The target was a LytR/AlgR family response regulator transcription factor from Aliarcobacter.

Target sequence: MNLKKILQRISIYKEEKNISKKILGKVSDKIYLVETDEIFYIKADLDEIIIRTKDNFVYAKKKIGDIEEILKDKNFFRVHRSYIVNVDKIKSIKSIEQSKLEIFFNGIDEFIVSSKDGAKDFREYLDKKSI

Starting binder sequence: QKKKIKKIIKKIKKALRRLFAAIYNKLKQQKNKKSKKEANYVMNKYQRIDQNMTDEEVIKFAEEELEKYPDEEFKELKKQLRKYIKELKKLMKQ

A model of the two together, with the target as the first chain:
């Protein structure tokens, strides 16, 4: 019996079950595994993304579209070509000029401005979730 | 000409965001009243980058912020920001 092969199978199986729950990023020189429920919003900034948590800006060398795919089974929504928001962290939404939205969060003192098209799609999403 | 200027402005804004994010993250680790107040001040600067600033206002803002942070920890971020400011000024003189 090859015990090393058995242990390797168990390790792969455990890793597969735990994959997709965390996002790898950096704060200064330290690597962080960001839980999805820590995330307020994600910003694209040229060749990287910026993940906003309560206390940090966490950088990752990923495309925002790839992050959107990772988060597709979570309550996140892309409201702008450069912004994904965590719907579970939204405090309030304010309609502003040009059919855009200002999105405010519980726990940070910031807001995100949607695109016009992002606002339209987000209103439809919110209507669908609301009875 | 305008496209080259706008591309470098985006690089300056990215470098500024990186600088302020690094400062903010450091201040939040310290967890005292003074650092919390200073972190909020840095956050206001971070958010200002995304507001309506002219290209000239971006340059002036970046130059002012470069003078404030002698910390060796931010040396490489400041160096990159200086590089892009120099490139932009050269283009604007042509």
């Amino acid at each position: 019996m090859n015990l090393k092969k058995i242990l390797q199978r168990i390790s792969i199986y455990k890793e597969e079950k735990n994959i997709s729950k965390k996002i790898l990023g950096k704060v200064s020189d330290k690597i962080y595994l960001v839980e999805t429920d820590e995330i307020f919003y994600i910003k694209a900034d040229l060749d990287e993304i910026i993940i906003r948590t309560k206390d940090n800006f966490v950088y990752a060398k990923k495309k925002i579209g790839d992050i959107e795919e990772i988060l597709k089974d979570k309550n996140f929504f892309r409201v702008h070509r450069s912004y994904i928001v965590n719907v579970d962290k939204i405090k309030s939404i304010k309609s502003i000029e040009q059919s855009k939205l200002e999105i405010f969060f519980n726990g940070i003192d910031e807001f995100i401005v949607s695109s016009k098209d992002g606002a339209k799609d987000f209103r439809e999403y919110l209507d669908k979730k609301s009875i | 000409q305008k496209k080259k200027i706008k591309k470098i402005i985006k690089k300056i804004k990215k470098a500024l965001r990186r600088l302020f994010a690094a400062i903010y993250n450091k201040l939040k680790q310290q967890k005292n009243k003074k650092s919390k107040k200073e972190a909020n001040y840095v956050m206001n600067k971070y958010q200002r980058i995304d507001q309506n600033m002219t290209d000239e206002e971006v340059i002036k803002f970046a130059e002012e912020e470069l003078e404030k942070y002698p910390d060796e920890e931010f040396k490489e971020l400041k160096k990159q920001l200086r590089k892009y400011i120099k490139e932009l000024k050269k283009l604007m003189k042509q």

Every structure and binding outcome described here was predicted by computation, not measured.

## Step 1: M43I, Y46W

M43I and Y46W, both in the binder's helix 2, together gave a better predicted binder and became the reference. Isoleucine kept methionine's contacts with target F57 and E110. Tyrosine had rested against target F57, while tryptophan also reached target I50. The larger ring plausibly covered more of this hydrophobic patch, though neither change was tested alone.

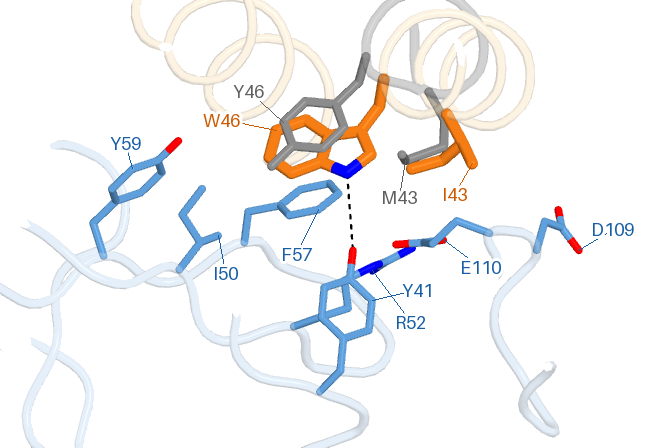
Y46W and M43I near target I50, F57 and E110, with old side chains gray, new ones orange and target residues blue. Only one of the repeated predictions is pictured each time, with dashes for its possible hydrogen bonds; only those that persist from model to model count as bonds in the text.

## Step 2: R18K, D50N

R18K in helix 1 and D50N in helix 2 left predicted binding about the same, and the reference stood. Lysine preserved arginine's salt bridge to target E48 and its contact with Y59. Asparagine gave up aspartate's salt bridge to target K43 and hydrogen bond to Y83, suggesting that these were dispensable, unless the lysine compensated.

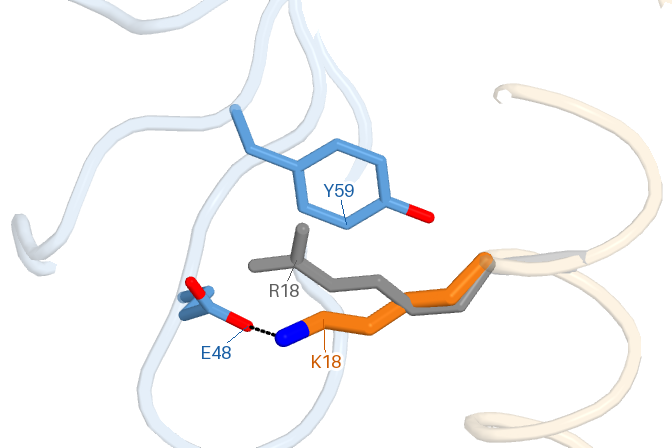
R18K beside target E48 and Y59.

## Step 3: K28Q, Q47F

The calculation strongly disfavored K28Q with Q47F. In helix 1, glutamine reduced a salt bridge with target D55 to a hydrogen bond. In helix 2, phenylalanine still lay against target E110 and F111 but could not make glutamine's hydrogen bond to the F111 backbone. Either polar loss could have mattered.

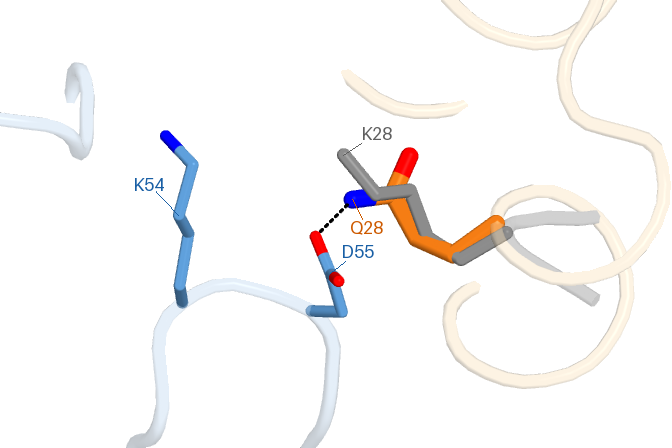
K28Q beside target K54 and D55.

## Step 4: N25L, K28Q, N40D

N25L, K28Q and N40D underperformed badly in silico. Binder N25, in helix 1, had hydrogen-bonded to target N56 and the F57 backbone; leucine could do neither and lay against target V27 and K30. The salt bridge to target D55 vanished again, and binder A21 lost target F57 and Y59, suggesting a loosened helix. Binder position 40 gave up only a marginal contact.

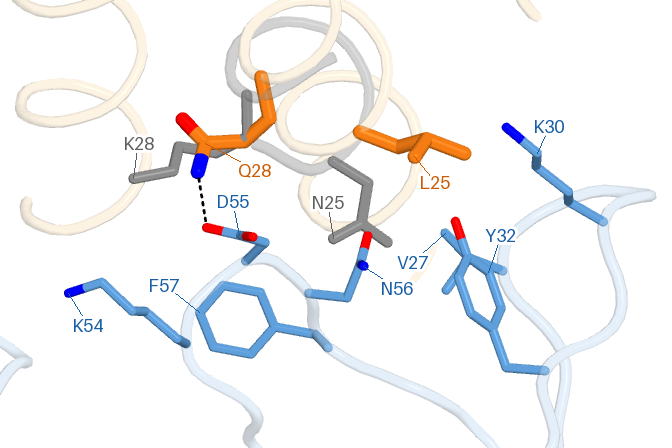
N25L and K28Q among target V27, K30, D55, N56 and F57.

## Step 5: K14F, R17L, R18F

K14F, R17L and R18F, all in helix 1, made a far poorer predicted binder. The original basic side chains had formed salt bridges with the target's acidic D45, D47 and E48. Both phenylalanines found target I50 and the leucine made only faint contacts, so hydrophobic packing apparently could not replace charge pairing.

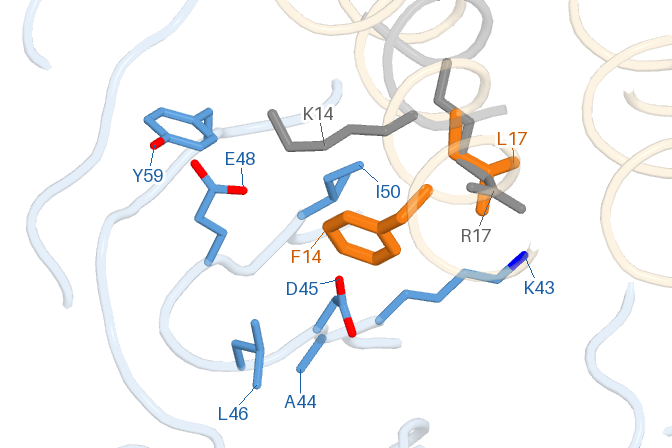
K14F and R17L near target K43, D45, E48 and I50.

## Step 6: D50N, Q51Y, Q80E

The combination of D50N, Q51Y and Q80E outperformed the reference in silico and replaced it. Binder Q51, in helix 2, had made no stable contact. Tyrosine laid its ring against target F111 and V113 and hydrogen-bonded to target Y83 and the V113 backbone. It was the likeliest source of the gain, since D50N again shed polar bonds and position 80, in helix 4, stayed clear of the target.

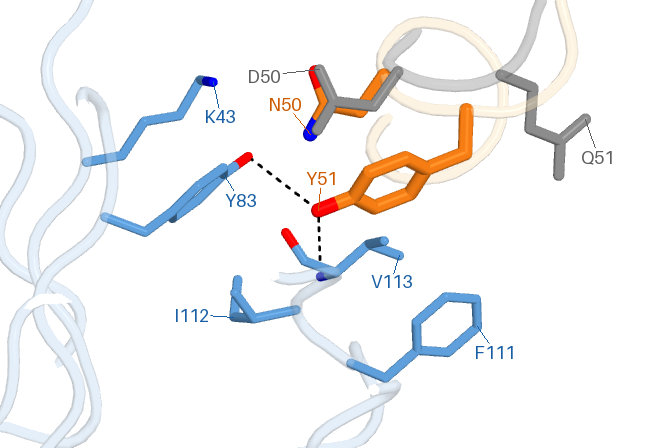
Q51Y and D50N near target K43, Y83, F111 and V113.

## Step 7: K11R, R18K, W46Y

K11R, R18K and W46Y were predicted to diminish binding. Binder position 11, in helix 1, still only grazed target L46, and K18 kept the salt bridge to target E48. The clearest loss was at binder position 46, where tyrosine held target F57 but no longer reached I50.

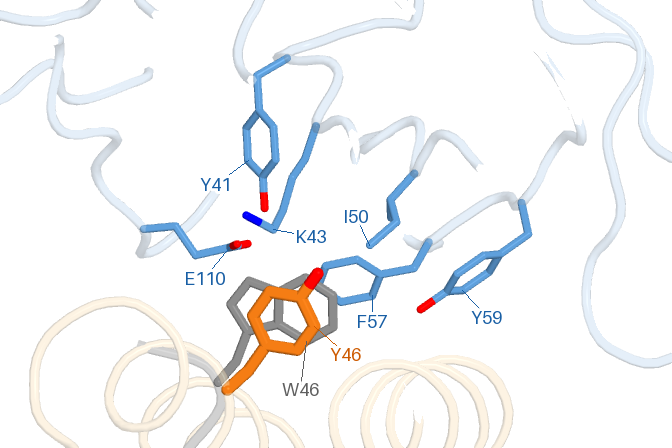
W46Y beside target I50 and F57.

## Step 8: R17Q, W46L

R17Q with W46L also underperformed in silico. Glutamine removed a like-charge approach to target K43, hydrogen-bonding to it instead, but forfeited the salt bridge to target D45. The binder's new leucine kept target F57 and lost I50. Although binder Q17 now touched that isoleucine, the exchange seemed not to cover the losses.

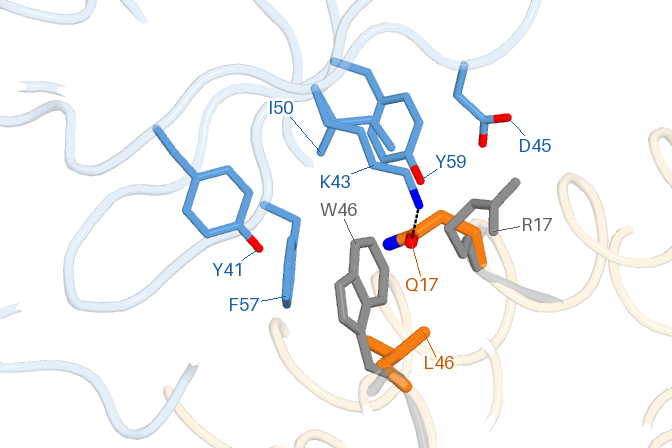
R17Q and W46L near target K43, D45, I50 and F57.

## Step 9: A21I, N25D, I43L

A21I, N25D and I43L were heavily disfavored by the calculation. Binder I21, in helix 1, met the same target F57 and Y59 as alanine, and binder L43 kept target F57 and E110 but lost D109. Aspartate at 25, lacking asparagine's hydrogen-bond donor, made no lasting contact. Binder Y24, K28 and W46 also lost contacts, perhaps through that missing anchor or crowding at 21.

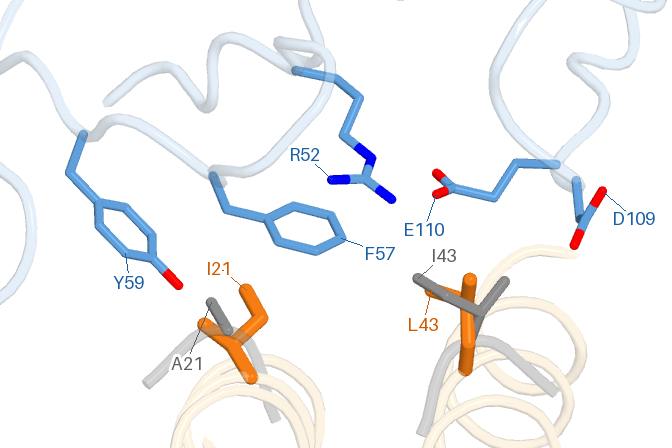
I43L and A21I near target F57, Y59, D109 and E110.

## Step 10: K14R, I43A

A poorer predicted binder came from K14R and I43A. Arginine kept the salt bridges to target D47 and E48, with less packing against E48. Alanine no longer reached target F57 or D109 and only brushed R52 and E110, so the missing bulk at binder position 43 was the more likely cost.

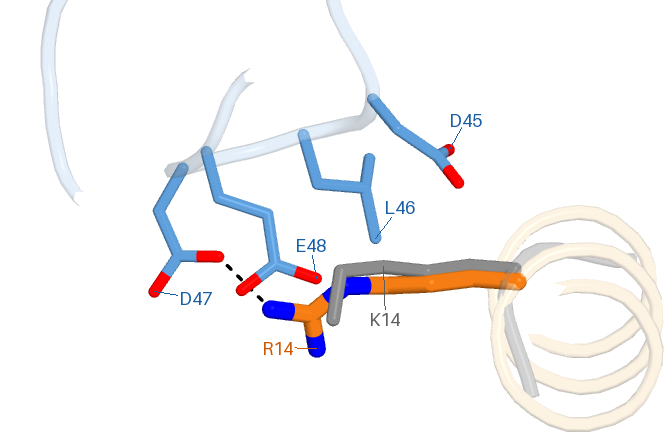
K14R beside target D45, L46, D47 and E48.

## Step 11: W46F, Y51S, K83N

W46F, Y51S and K83N fell short of the reference in silico. Phenylalanine, like tyrosine and leucine before it, touched target F57 but not I50. Serine lost everything binder Y51 had contributed at target Y83, F111 and V113. Binder position 83, in helix 4, was off the interface throughout, which pointed to the two aromatic positions.

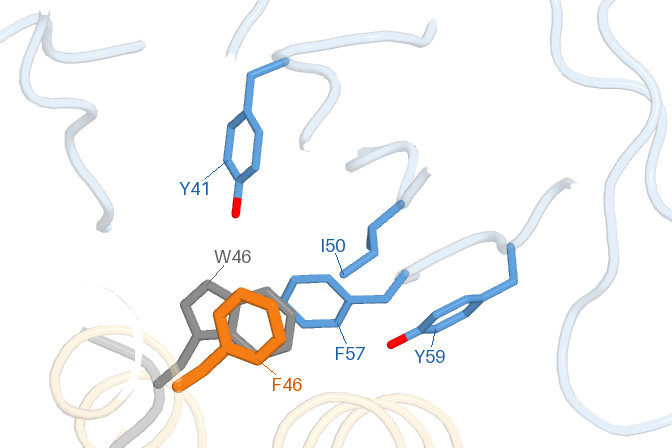
W46F beside target I50 and F57.

## Step 12: K14L, R17W, Y24F

K14L, R17W and Y24F were predicted to diminish binding sharply. Binder positions 14 and 17 lost their salt bridges, and binder R18 switched from target E48 to D45. Further along helix 1, phenylalanine stayed against target R52 and F57 but lacked tyrosine's hydroxyl to bond with R52. As in step 5, stripping charge from this helix probably hurt.

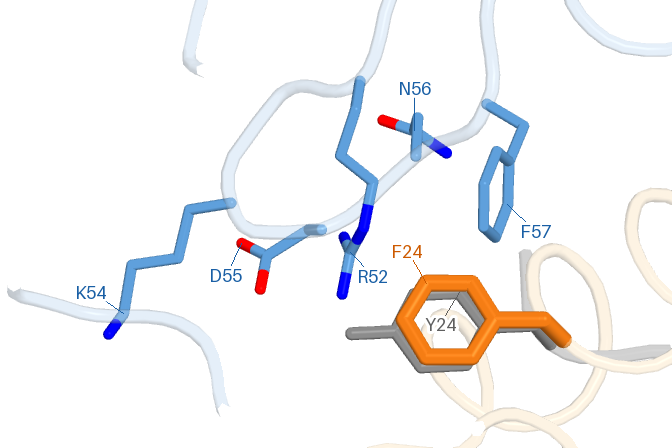
Y24F near target R52, D55 and F57.

## Step 13: A21T, I43S

The calculation disfavored A21T with I43S. Threonine kept alanine's contacts and added a hydrogen bond to target Y59. Serine bonded to target E110 but surrendered isoleucine's packing against F57, D109 and E110. The new hydrogen bonds seemingly did not repay that lost surface.

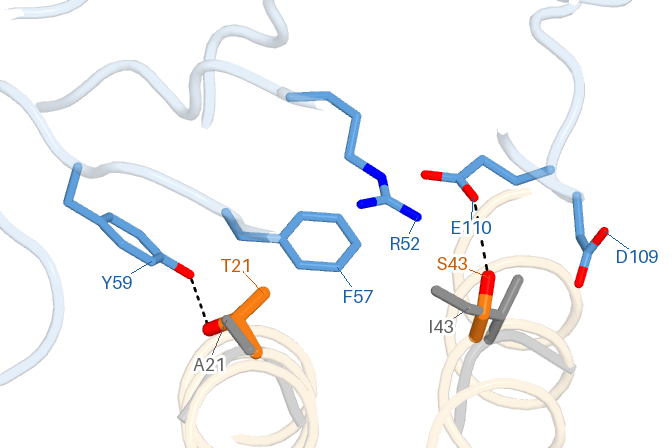
I43S and A21T near target F57, Y59 and E110.

## Step 14: K11R, N40D

K11R and N40D made no appreciable difference in silico and were not kept. Arginine firmed up a faint contact with target L46, while aspartate, in helix 2, placed a like charge near target D109. Both effects may have been small, or they may have canceled.

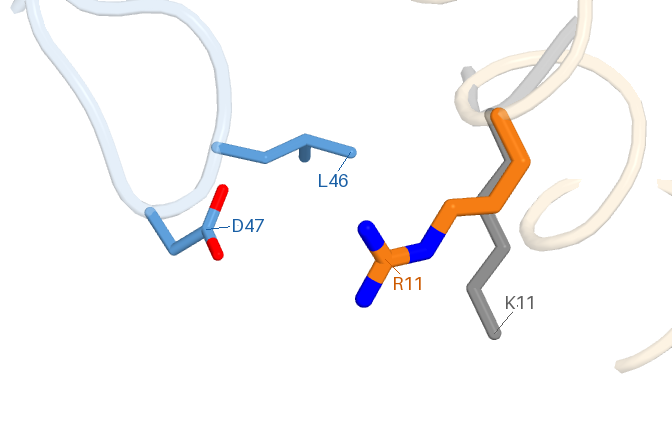
K11R beside target L46 and D47.

## Step 15: K10E, I43K

With K10E and I43K, the design was a poorer predicted binder. Position 10, in helix 1, only skimmed target L46 before and after. The binder's new lysine gained a salt bridge and a backbone hydrogen bond with target D109 but lost F57, again suggesting that hydrophobic contact was worth more here.

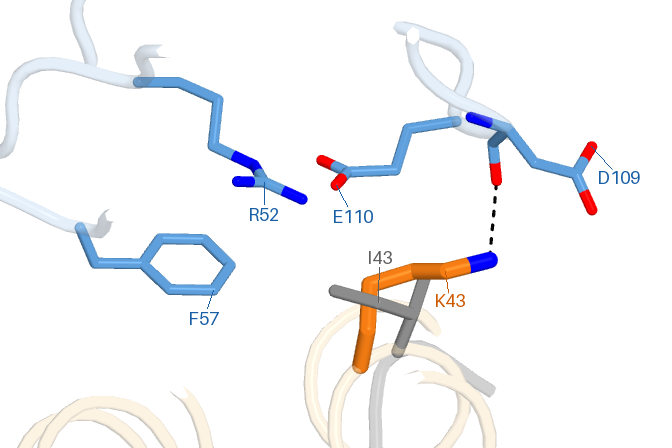
I43K near target F57, D109 and E110.

## Step 16: R18Y, Y24V, K28Y

R18Y, Y24V and K28Y underperformed by a wide margin in silico. The new tyrosines gave up salt bridges to target E48 and D55, although binder Y18 gained target V27 and a hydrogen bond to the S28 backbone. Valine kept target F57 but lost R52. With polar links broken all along helix 1, no single change could be blamed.

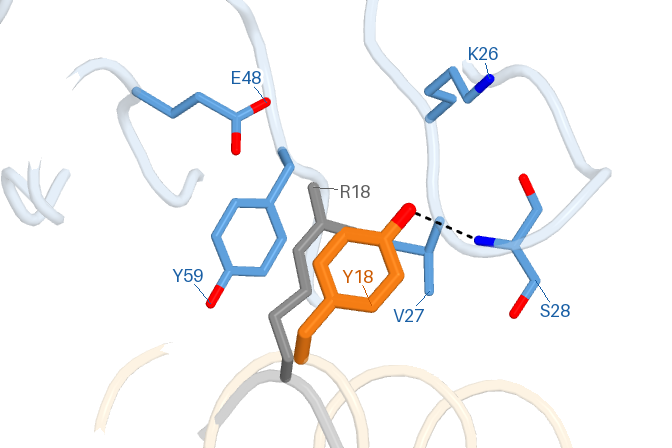
R18Y near target V27, S28, E48 and Y59.

## Step 17: K10L, K11R

Predicted binding was essentially unchanged by K10L and K11R, so the reference stayed. Both positions remained at the fringe of target L46, probably too peripheral for their chemistry to count.

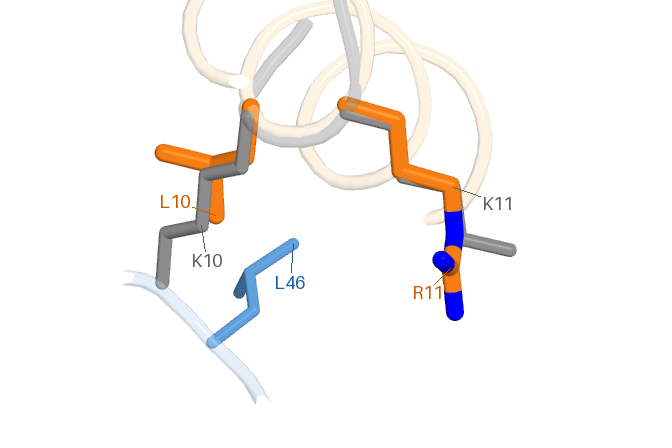
K10L and K11R beside target L46.

## Step 18: I43T, Q47S, Y51R

I43T, Q47S and Y51R, all in helix 2, were disfavored by the calculation. Threonine made only slight contact where isoleucine had sat against target F57, D109 and E110. Serine lost glutamine's hydrogen bond to the target F111 backbone, and arginine kept F111 but lost target Y83 and V113. The helix thus appeared to loosen at all three sites.

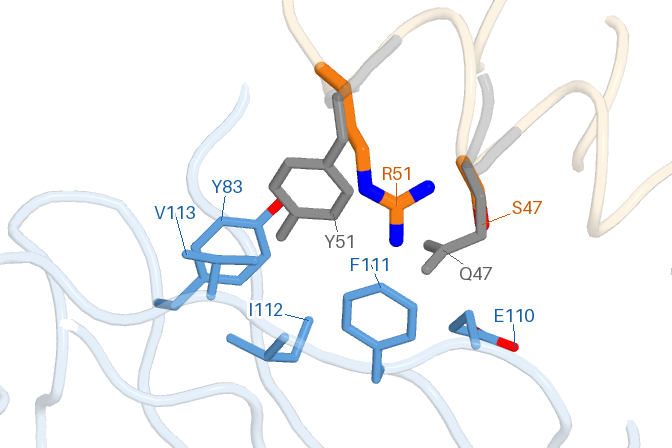
Y51R and Q47S near target Y83, E110, F111 and V113.

## What the target wants

The best design came from step 6 and carried M43I, Y46W, D50N, Q51Y and Q80E. It outperformed the starting binder in silico, with a confidently predicted interface.

Final sequence: QKKKIKKIIKKIKKALRRLFAAIYNKLKQQKNKKSKKEANYVINKWQRINYNMTDEEVIKFAEEELEKYPDEEFKELKKELRKYIKELKKLMKQ

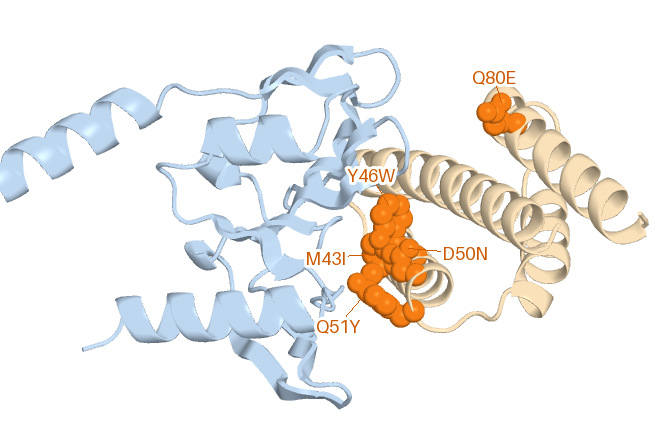
The final complex, with the target pale blue, the binder pale orange and side chains that differ from the start as orange spheres.

Since changes were always tested in groups, individual roles remained inferences. On helix 1, the predictions favored charge and hydrogen bonding: basic residues at 14, 17 and 18 facing target D45, D47 and E48, and K28 facing target D55. Between them, they favored a small A21 against target F57 and Y59, Y24 bonded to target R52, and N25 bonded to target N56 and the F57 backbone.

On helix 2, they favored hydrophobic bulk with well-placed polar groups: I43 against target F57, W46 spanning target I50 and F57, Q47 bonded to the target F111 backbone, and Y51 engaging target Y83, F111 and V113. Binder positions 10, 11, 40 and 50 appeared more tolerant.

The predictions argued against trading helix 1's salt bridges for hydrophobic contacts, replacing N25, putting small or polar side chains at 43, or shrinking the aromatic residues at 46 and 51.